Some protein surfaces offer a binder one big greasy patch. This one is mixed: an exposed tryptophan, prolines and isoleucines lie close to charged lysine, aspartate and arginine side chains, with stretches of bare backbone in between. A binder has to cover the greasy parts without stranding a charge, and to satisfy the polar parts without losing its grip.

The target is thioredoxin from unclassified Coraliomargarita, a member of a family of small redox proteins. The binder is an 84-residue helical minibinder. Every structure and every binding outcome here is computed; nothing was measured at the bench.

Target sequence: MKNIHHIQSASELDTIIQHSTQPVVVDYWAPWCGPCKALNPILESAADELGDEAIIAKVNIDEHPQLARKNDVGSIPTLFYFNKGRIRHRSTGITDRSGIVTRVRSYATASEPQAV

Starting design: GERRRRARAILREARARFREVLRTARSFEEAREEFYRLAREYGAKVREIFPDVLDADEARDFIGQRLYRIALRDEEFFERMERQ

This is the structural model for those sequences.
């Protein structure tokens, strides 16, 4: 079962990021974006491999321009990697499945001090 | 060369028209509709210059990314939208 959420509001995204027990990957995309379309099957394949190890949240910047601006998403696609409410990595541009899976698993198993 | 100069001129015009959209749009939806119109129009023009390199989606993306960056940095546009 894939954990892919198509975000409907900023509060939904914040809830997922802040309260999930597993890593969260946030994909900022738009329908006009060719590389975003190319990333879709890669992200789906990563989600299939990860299963419950991660939650994937997709943010359509056409529908959520303020959220994109708030997070300084200067080009798309952009992926943010969160674990336990904290950002661990962001990348811009297309990436492959193994890159996504490796990062998620790395952040899920890393020891980290209790927050901030 | 010549093709690059033509592409830069096309992009300059697209940017100028989109800045006008951002200055006058009354909603995010209105700005988005005009964004798509401009991306399609100017994407087609860029594709005419590079027909063997870019398909229609790639040309729209080229224009779209550059117009999107303008919108993202337009504080007055976002402030005006937030007042609504």
């Amino acid at each position: 079962m894939k954990n892919i959420h198509h975000i409907q509001s900023a509060s939904e995204l914040d809830t997922i990021i802040q309260h999930s027990t597993q890593p969260v990957v946030v994909d900022y995309w738009a329908p006009w974006c060719g590389p975003c379309k190319a990333l879709n099957p890669i992200l789906e394949s990563a989600a299939d491999e990860l299963g419950d190890e991660a939650i994937i949240a997709k943010v359509n910047i056409d529908e959520h321009p303020q959220l994109a601006r708030k997070n300084d998403v200067g080009s798309i696609p952009t992926l943010f990697y969160f674990n336990k409410g904290r950002i661990r990595h962001r990348s811009t541009g297309i990436t492959d499945r193994s890159g996504i899976v490796t990062r998620v698993r790395s952040y899920a198993t890393a020891s980290e001090p209790q927050a901030v | 060369g010549e093709r690059r100069r033509r592409a830069r001129a096309i992009l300059r015009e697209a940017r100028a028209r989109f800045r006008e959209v951002l200055r006058t749009a009354r909603s995010f939806e209105e700005a988005r509709e005009e964004f798509y119109r401009l991306a399609r129009e100017y994407g087609a023009k860029v594709r005419e210059i590079f027909p063997d390199v870019l398909d229609a989606d790639e040309a729209r993306d080229f224009i779209g990314q550059r117009l999107y960056r303008i919108a993202l940095r337009d504080e007055e546009f976002f402030e005006r939208m937030e007042r609504q």

Each trial below is judged against the best design so far, which at first is the starting design.

Trial 1. What is the expected effect of Y68N together with F78D on binding?

Prediction: Expected to diminish binding, by a large margin, so the starting design stays in place. Tyr68, in the binder's helix 3, lies against the target's Trp32, Ile61, Val73 and Gly74, and its side chain hydrogen-bonds to the backbone of Val73. Phe78, in helix 4, covers the target's Pro65, Gln66 and Arg69. With both changed, the model finds no placement it trusts. Probably the loss of two aromatic rings costs too much greasy contact, though the pair can't be split.

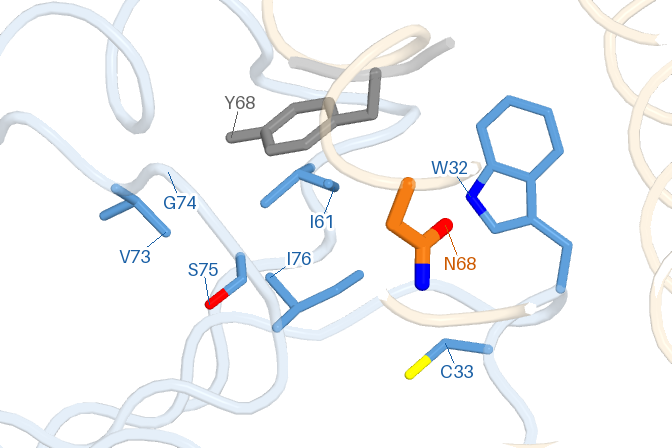
Y68N, with the old side chain in gray, the new one in orange and target residues, including Trp32, Ile61 and Val73, in blue. Dashes in these pictures mark polar contacts in a single prediction; only those that persist from model to model count as bonds in the text.

Trial 2. How does the variant with F35D and D61H compare with the best design so far in its affinity for the target?

Prediction: It falls far short of the reference, and neither substitution is kept. In the starting design, Phe35 of helix 2 rests on the target's Trp32, while Asp61 of helix 3 touches the target's Pro35. The variant has no reliable pose, so its new contacts can't be read. A likely factor is the charged aspartate replacing a ring beside tryptophan, but D61H may contribute too.

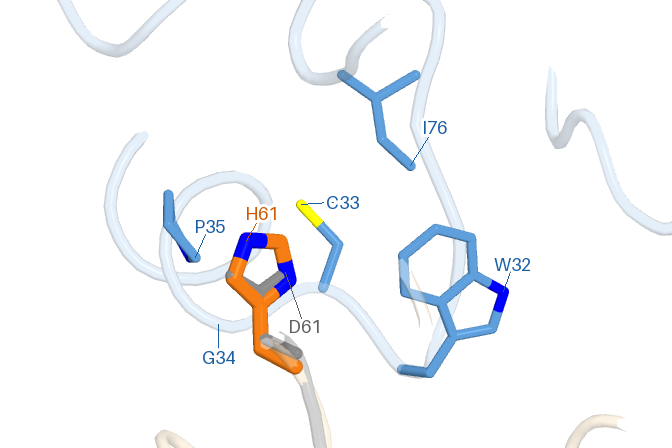
D61H beside the target's Trp32, Cys33, Gly34, Pro35 and Ile76.

Trial 3. Does R47K leave the target bound more firmly than the best design so far does?

Prediction: No, about as firmly, and the best design so far is unchanged. Residue 47, in the binder's helix 2, has no steady contact with the target as arginine or as lysine. The swap also keeps the positive charge, so there is little reason to expect a shift.

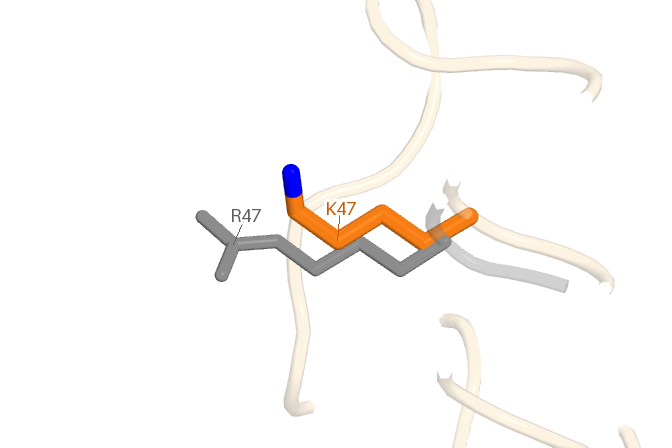
R47K, where no target residue is close enough to be drawn.

Trial 4. Does the pair R32L and D57E leave binding unchanged?

Prediction: No, binding goes up, and both substitutions are carried forward. Position 32, in helix 2, touches the target's Asp62 before and after. Position 57, in helix 3, keeps its salt bridge with the target's Lys37, since glutamate carries the same charge as aspartate. One difference is nearby: the binder's Arg60 no longer sits close to Lys37, a like charge. That relief may help, but the trial can't say which substitution deserves the credit.

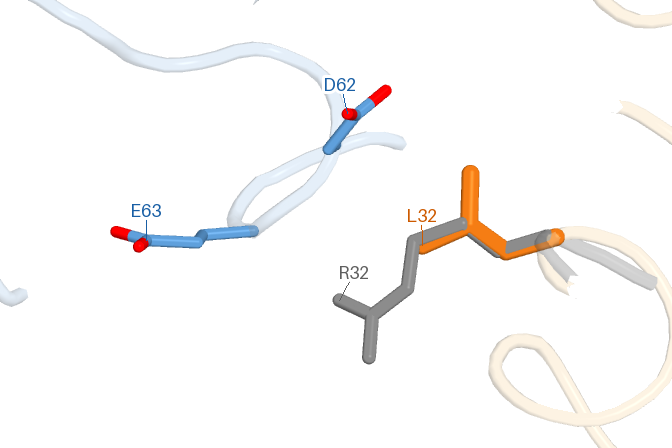
R32L beside the target's Asp62 and Glu63.

Trial 5. Do F28V and L72I, made together, reduce the binder's affinity for the target?

Prediction: Yes, they reduce it, and the best design so far keeps Phe28 and Leu72. Phe28, in helix 2, covers the target's Pro65 and Gln66; valine there holds no steady contact, plausibly because it is smaller. At position 72, in helix 3, the binder's backbone hydrogen bond to Arg69 survives, but isoleucine trades contact with Gly74 for contact with Ala68. The two effects aren't separated.

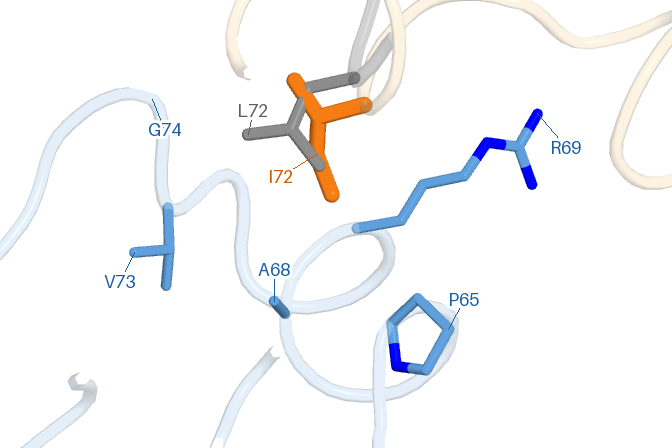
L72I beside the target's Pro65, Ala68, Arg69, Val73 and Gly74.

Trial 6. What should we expect D61E and E75P to do to binding?

Prediction: Expected to diminish it severely, so both are dropped. Glutamate at position 61 still touches the target's Pro35 and adds Cys33. Position 75, in helix 4, is only marginally in contact with the target's Arg69 either way. The contacts therefore don't explain the fall. Proline often disturbs helices, which is one possible reason, but the longer acidic side chain at 61 isn't cleared.

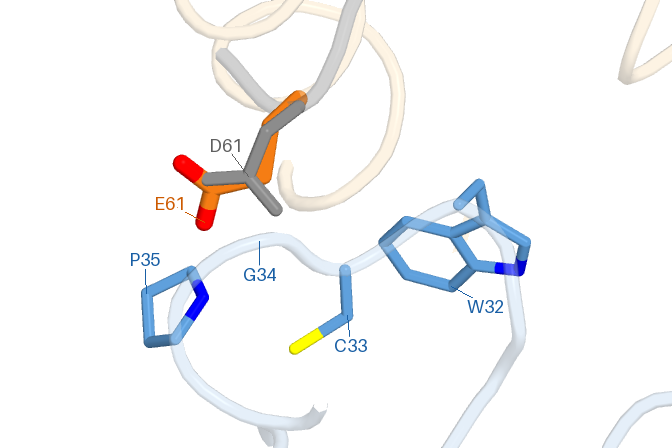
D61E beside the target's Trp32, Cys33, Gly34 and Pro35.

Trial 7. How does a variant carrying F28L and Y36V measure up to the best design so far in affinity?

Prediction: It falls far short, and the reference stands. Tyr36, in helix 2, lies on the target's Trp32 and Asp62 and also hydrogen-bonds to Asp62. Valine can't make that side-chain hydrogen bond and has no ring, a likely part of the loss. Phe28, facing Pro65 and Gln66, changes at the same time, and the model commits to no pose for the pair.

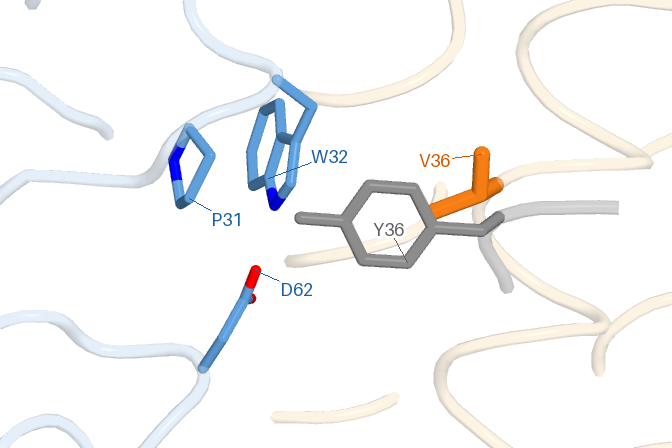
Y36V beside the target's Pro31, Trp32 and Asp62.

Trial 8. Is the target held more firmly once Q65H and F78W are in place?

Prediction: No, less firmly, so Gln65 and Phe78 remain. Gln65, in helix 3, touches the target's Trp32 and hydrogen-bonds to the backbone of Ile76. Histidine keeps both and adds contact with Ser75 and Ile76, while tryptophan at 78 still covers Pro65, Gln66 and Arg69. The one visible loss is Phe28's contact with Gln66, which seems small for the result. Bulkier rings may fit less comfortably, but the contacts don't settle it.

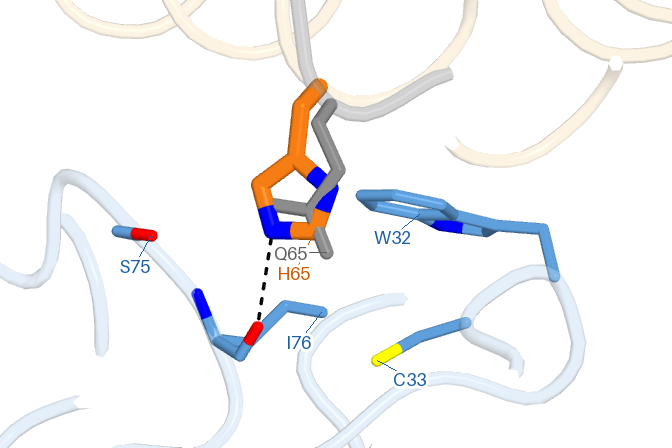
Q65H beside the target's Trp32, Cys33, Ser75 and Ile76.

Trial 9. Does making L32F and E82M leave binding unchanged?

Prediction: No, binding goes down sharply, and the best design so far is kept. Leu32 touches the target's Asp62, and Glu82, in helix 4, lies at the edge of contact with Gln66. No dependable pose comes back for the variant. A larger ring at 32 may crowd the site, though E82M also removes a charge, and either could matter.

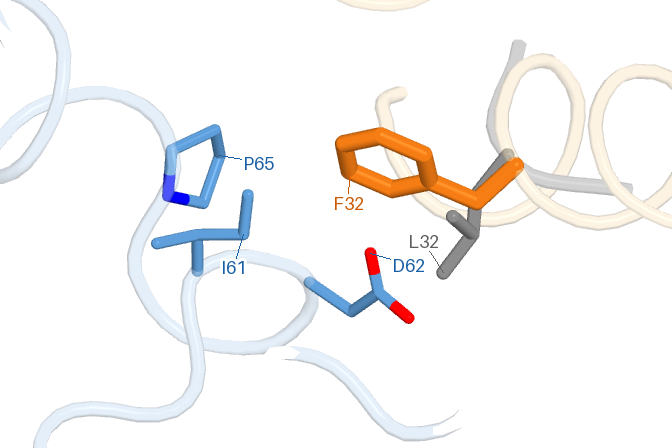
L32F beside the target's Ile61, Asp62 and Pro65.

Trial 10. Do Y36R and Q65Y together reduce affinity for the target?

Prediction: Yes, they reduce it heavily, and neither is adopted. Arginine at 36 would bring a positive charge near the target's Asp62, yet that attraction doesn't rescue the design. It does give up the ring that lies on Trp32, which probably hurts. Q65Y also replaces the side chain that bonds to Ile76's backbone. With no trustworthy pose, the shares can't be divided.

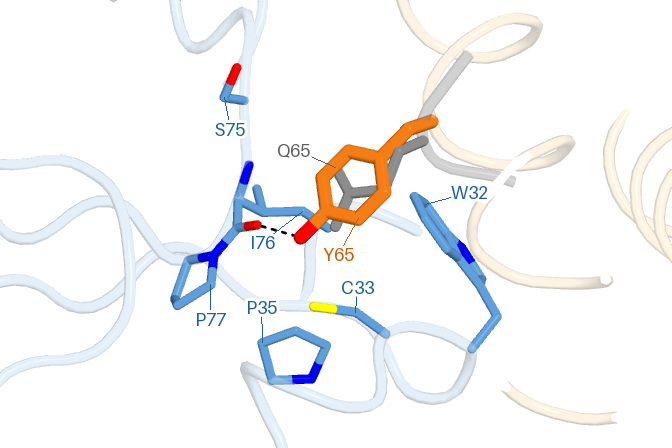
Q65Y beside target residues including Trp32, Cys33, Pro35 and Ile76.

Trial 11. What is the expected effect of Q65H on its own?

Prediction: Expected to diminish binding, so glutamine stays. This trial isolates a substitution seen earlier beside F78W, and it is predicted to be harmful alone. Oddly, histidine keeps the contact with the target's Trp32 and the hydrogen bond to Ile76's backbone, and gains contact with Cys33 and Ile76. The listed contacts don't explain the drop.

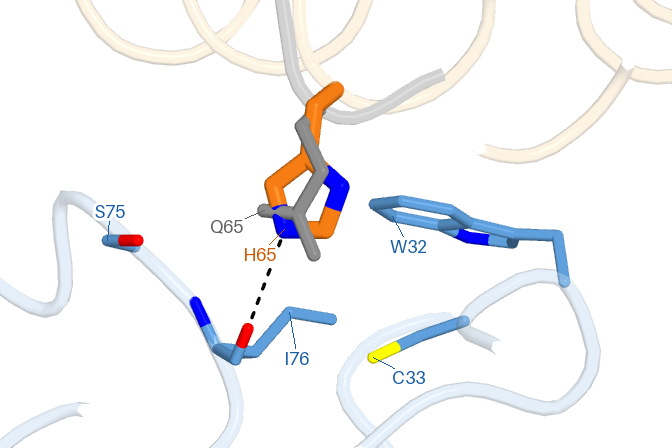
Q65H as a lone substitution, beside the target's Trp32, Cys33, Ser75 and Ile76.

Trial 12. How does the variant with L32F and G64L compare with the best design so far?

Prediction: It falls far short of the reference, which is retained. Leu32 touches the target's Asp62; Gly64, in helix 3, sits at the fringe of Trp32. Both substitutions add bulk, so crowding is a reasonable guess, but the model offers no confident placement to check it against.

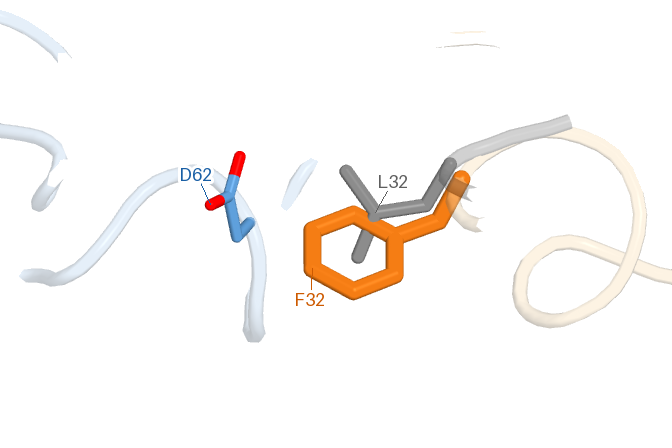
L32F beside the target's Asp62.

Trial 13. Would L32Y and F78Y leave the target bound more firmly?

Prediction: No, much less firmly, and both are set aside. Tyrosine at 32 is again larger than the leucine beside Asp62, while F78Y adds a hydroxyl to the ring over Pro65, Gln66 and Arg69. Either the extra bulk or the extra polarity could be at fault; no settled pose tells them apart.

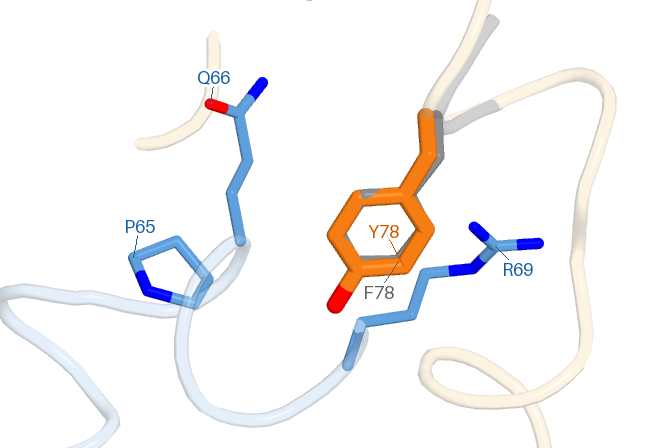
F78Y beside the target's Pro65, Gln66 and Arg69.

Trial 14. Does the combination of F28V and Y36D leave binding unchanged?

Prediction: No, binding goes down by a large margin, and the best design so far stands. Phe28 loses its ring near Pro65 and Gln66. Y36D removes another from Trp32 and places a negative charge near the target's Asp62, where repulsion is likely. The pose is unreliable, and this pair alone can't apportion the damage.

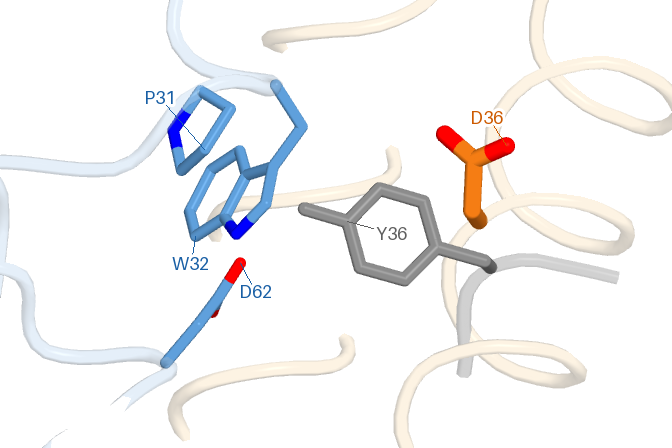
Y36D, made alongside F28V, beside the target's Pro31, Trp32 and Asp62.

Trial 15. Does Y36D by itself reduce the binder's affinity for the target?

Prediction: Yes, it reduces it greatly, so Tyr36 is kept. Here the substitution stands alone, and it is enough for a large predicted loss. The contacts with Trp32 and Asp62 vanish, and aspartate makes no steady ones in their place. Losing the ring, and setting like charges near each other, fits that result.

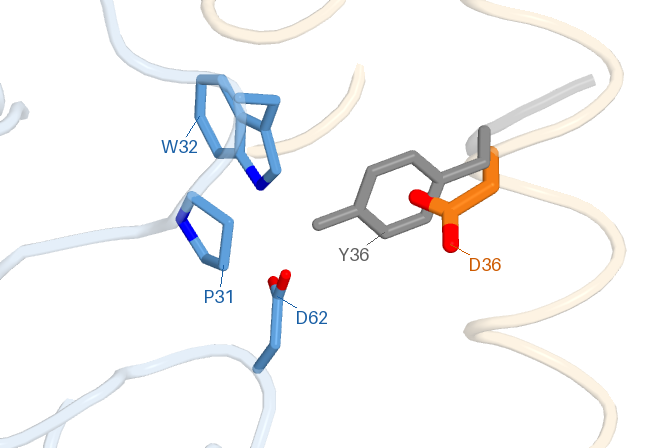
Y36D as a lone substitution, beside the target's Pro31, Trp32 and Asp62.

Trial 16. What is the expected effect of L72F on binding?

Prediction: Expected to enhance binding, and phenylalanine at 72 joins the best design so far. Leu72 touches the target's Arg69 and Gly74. Phenylalanine keeps both and reaches Asp72 and Val73 as well, while the binder's backbone hydrogen bond to Arg69 is undisturbed. The larger side chain probably covers more of the surface, and as a single substitution it earns the credit.

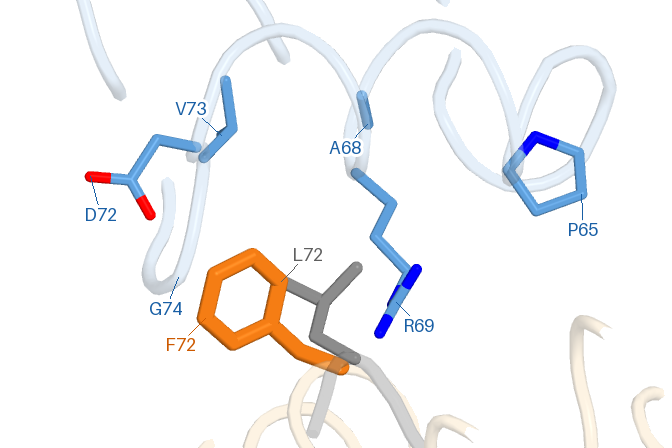
L72F beside target residues including Arg69, Asp72, Val73 and Gly74.

Trial 17. How does the variant with K45Q and F72L compare with the best design so far?

Prediction: It falls short of the reference, so Phe72 stays. Lys45, in helix 2, has no steady target contact before or after. Leucine at 72 touches only Arg69, losing Asp72, Val73 and Gly74, which agrees with the previous trial. Asp61 also loses its side-chain hydrogen bond to the backbone of Gly34. A few small contacts appear elsewhere, evidently without making up the difference.

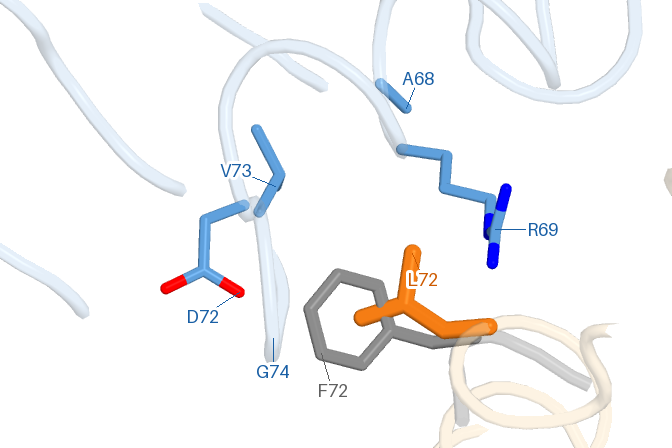
F72L beside the target's Ala68, Arg69, Asp72, Val73 and Gly74.

Trial 18. Do F28L and F72I together give a firmer hold on the target?

Prediction: No, a less firm one, and both phenylalanines remain. Leucine at 28 keeps Pro65 but loses Gln66. Isoleucine at 72 keeps Gly74 and the backbone hydrogen bond to Arg69, but no longer covers Arg69, Asp72 or Val73. Asp61's bond to Gly34 goes too. Two smaller side chains likely cover less surface, though their shares are unknown.

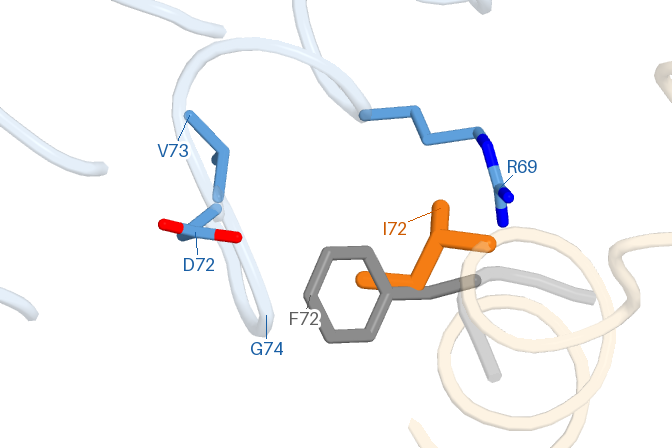
F72I beside the target's Arg69, Asp72, Val73 and Gly74.

Trial 19. Does the pair R15Q and D61S leave binding unchanged?

Prediction: No, binding goes up, and both substitutions are accepted. Residue 15, in helix 1, has no steady target contact in either form. Serine at 61 keeps the hydrogen bond to Gly34's backbone that aspartate made, now without a negative charge. Shedding a charge that the bond doesn't need may help, but R15Q came along and the gain can't be assigned.

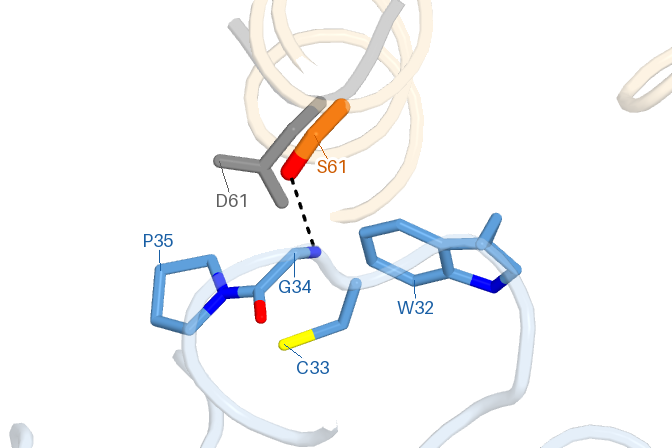
D61S beside the target's Trp32, Cys33, Gly34 and Pro35.

That last variant is the overall best. It carries R15Q, R32L, D57E, D61S and L72F, and is predicted to bind far better than the starting design, with a confident interface.

Final design: GERRRRARAILREAQARFREVLRTARSFEEALEEFYRLAREYGAKVREIFPDVLDAEEARSFIGQRLYRIAFRDEEFFERMERQ

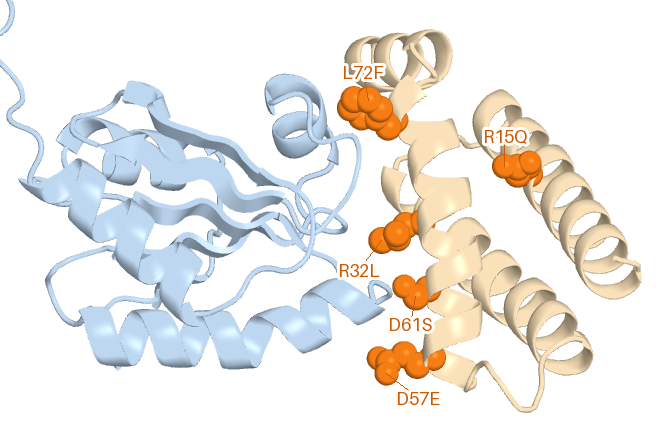
The whole final complex, with the target in pale blue, the binder in pale orange and the side chains that differ from the start as orange spheres.

What does this target want from a binder? The predictions favor aromatic side chains at the core. Tyr36 has the firmest case: it covers Trp32 and bonds to Asp62, and losing it alone is costly. Phe72 is also supported by a single substitution, and smaller side chains there accompany weaker predicted binding. Phe28, Phe35, Tyr68 and Phe78 look worth keeping, but they were changed only in pairs.

Between the rings, polar side chains need to match their partners. An acidic residue at 57 pairs with Lys37, a small polar one at 61 can reach Gly34's backbone, and glutamine at 65 is preferred over histidine for reasons the contacts don't show. Leucine at 32 belongs to an improved pair, while every pair with an aromatic there did badly. The predictions advise against a negative charge at 36, near Asp62, and, more tentatively, against acidic replacements for the other core rings and extra bulk at 32 or 64.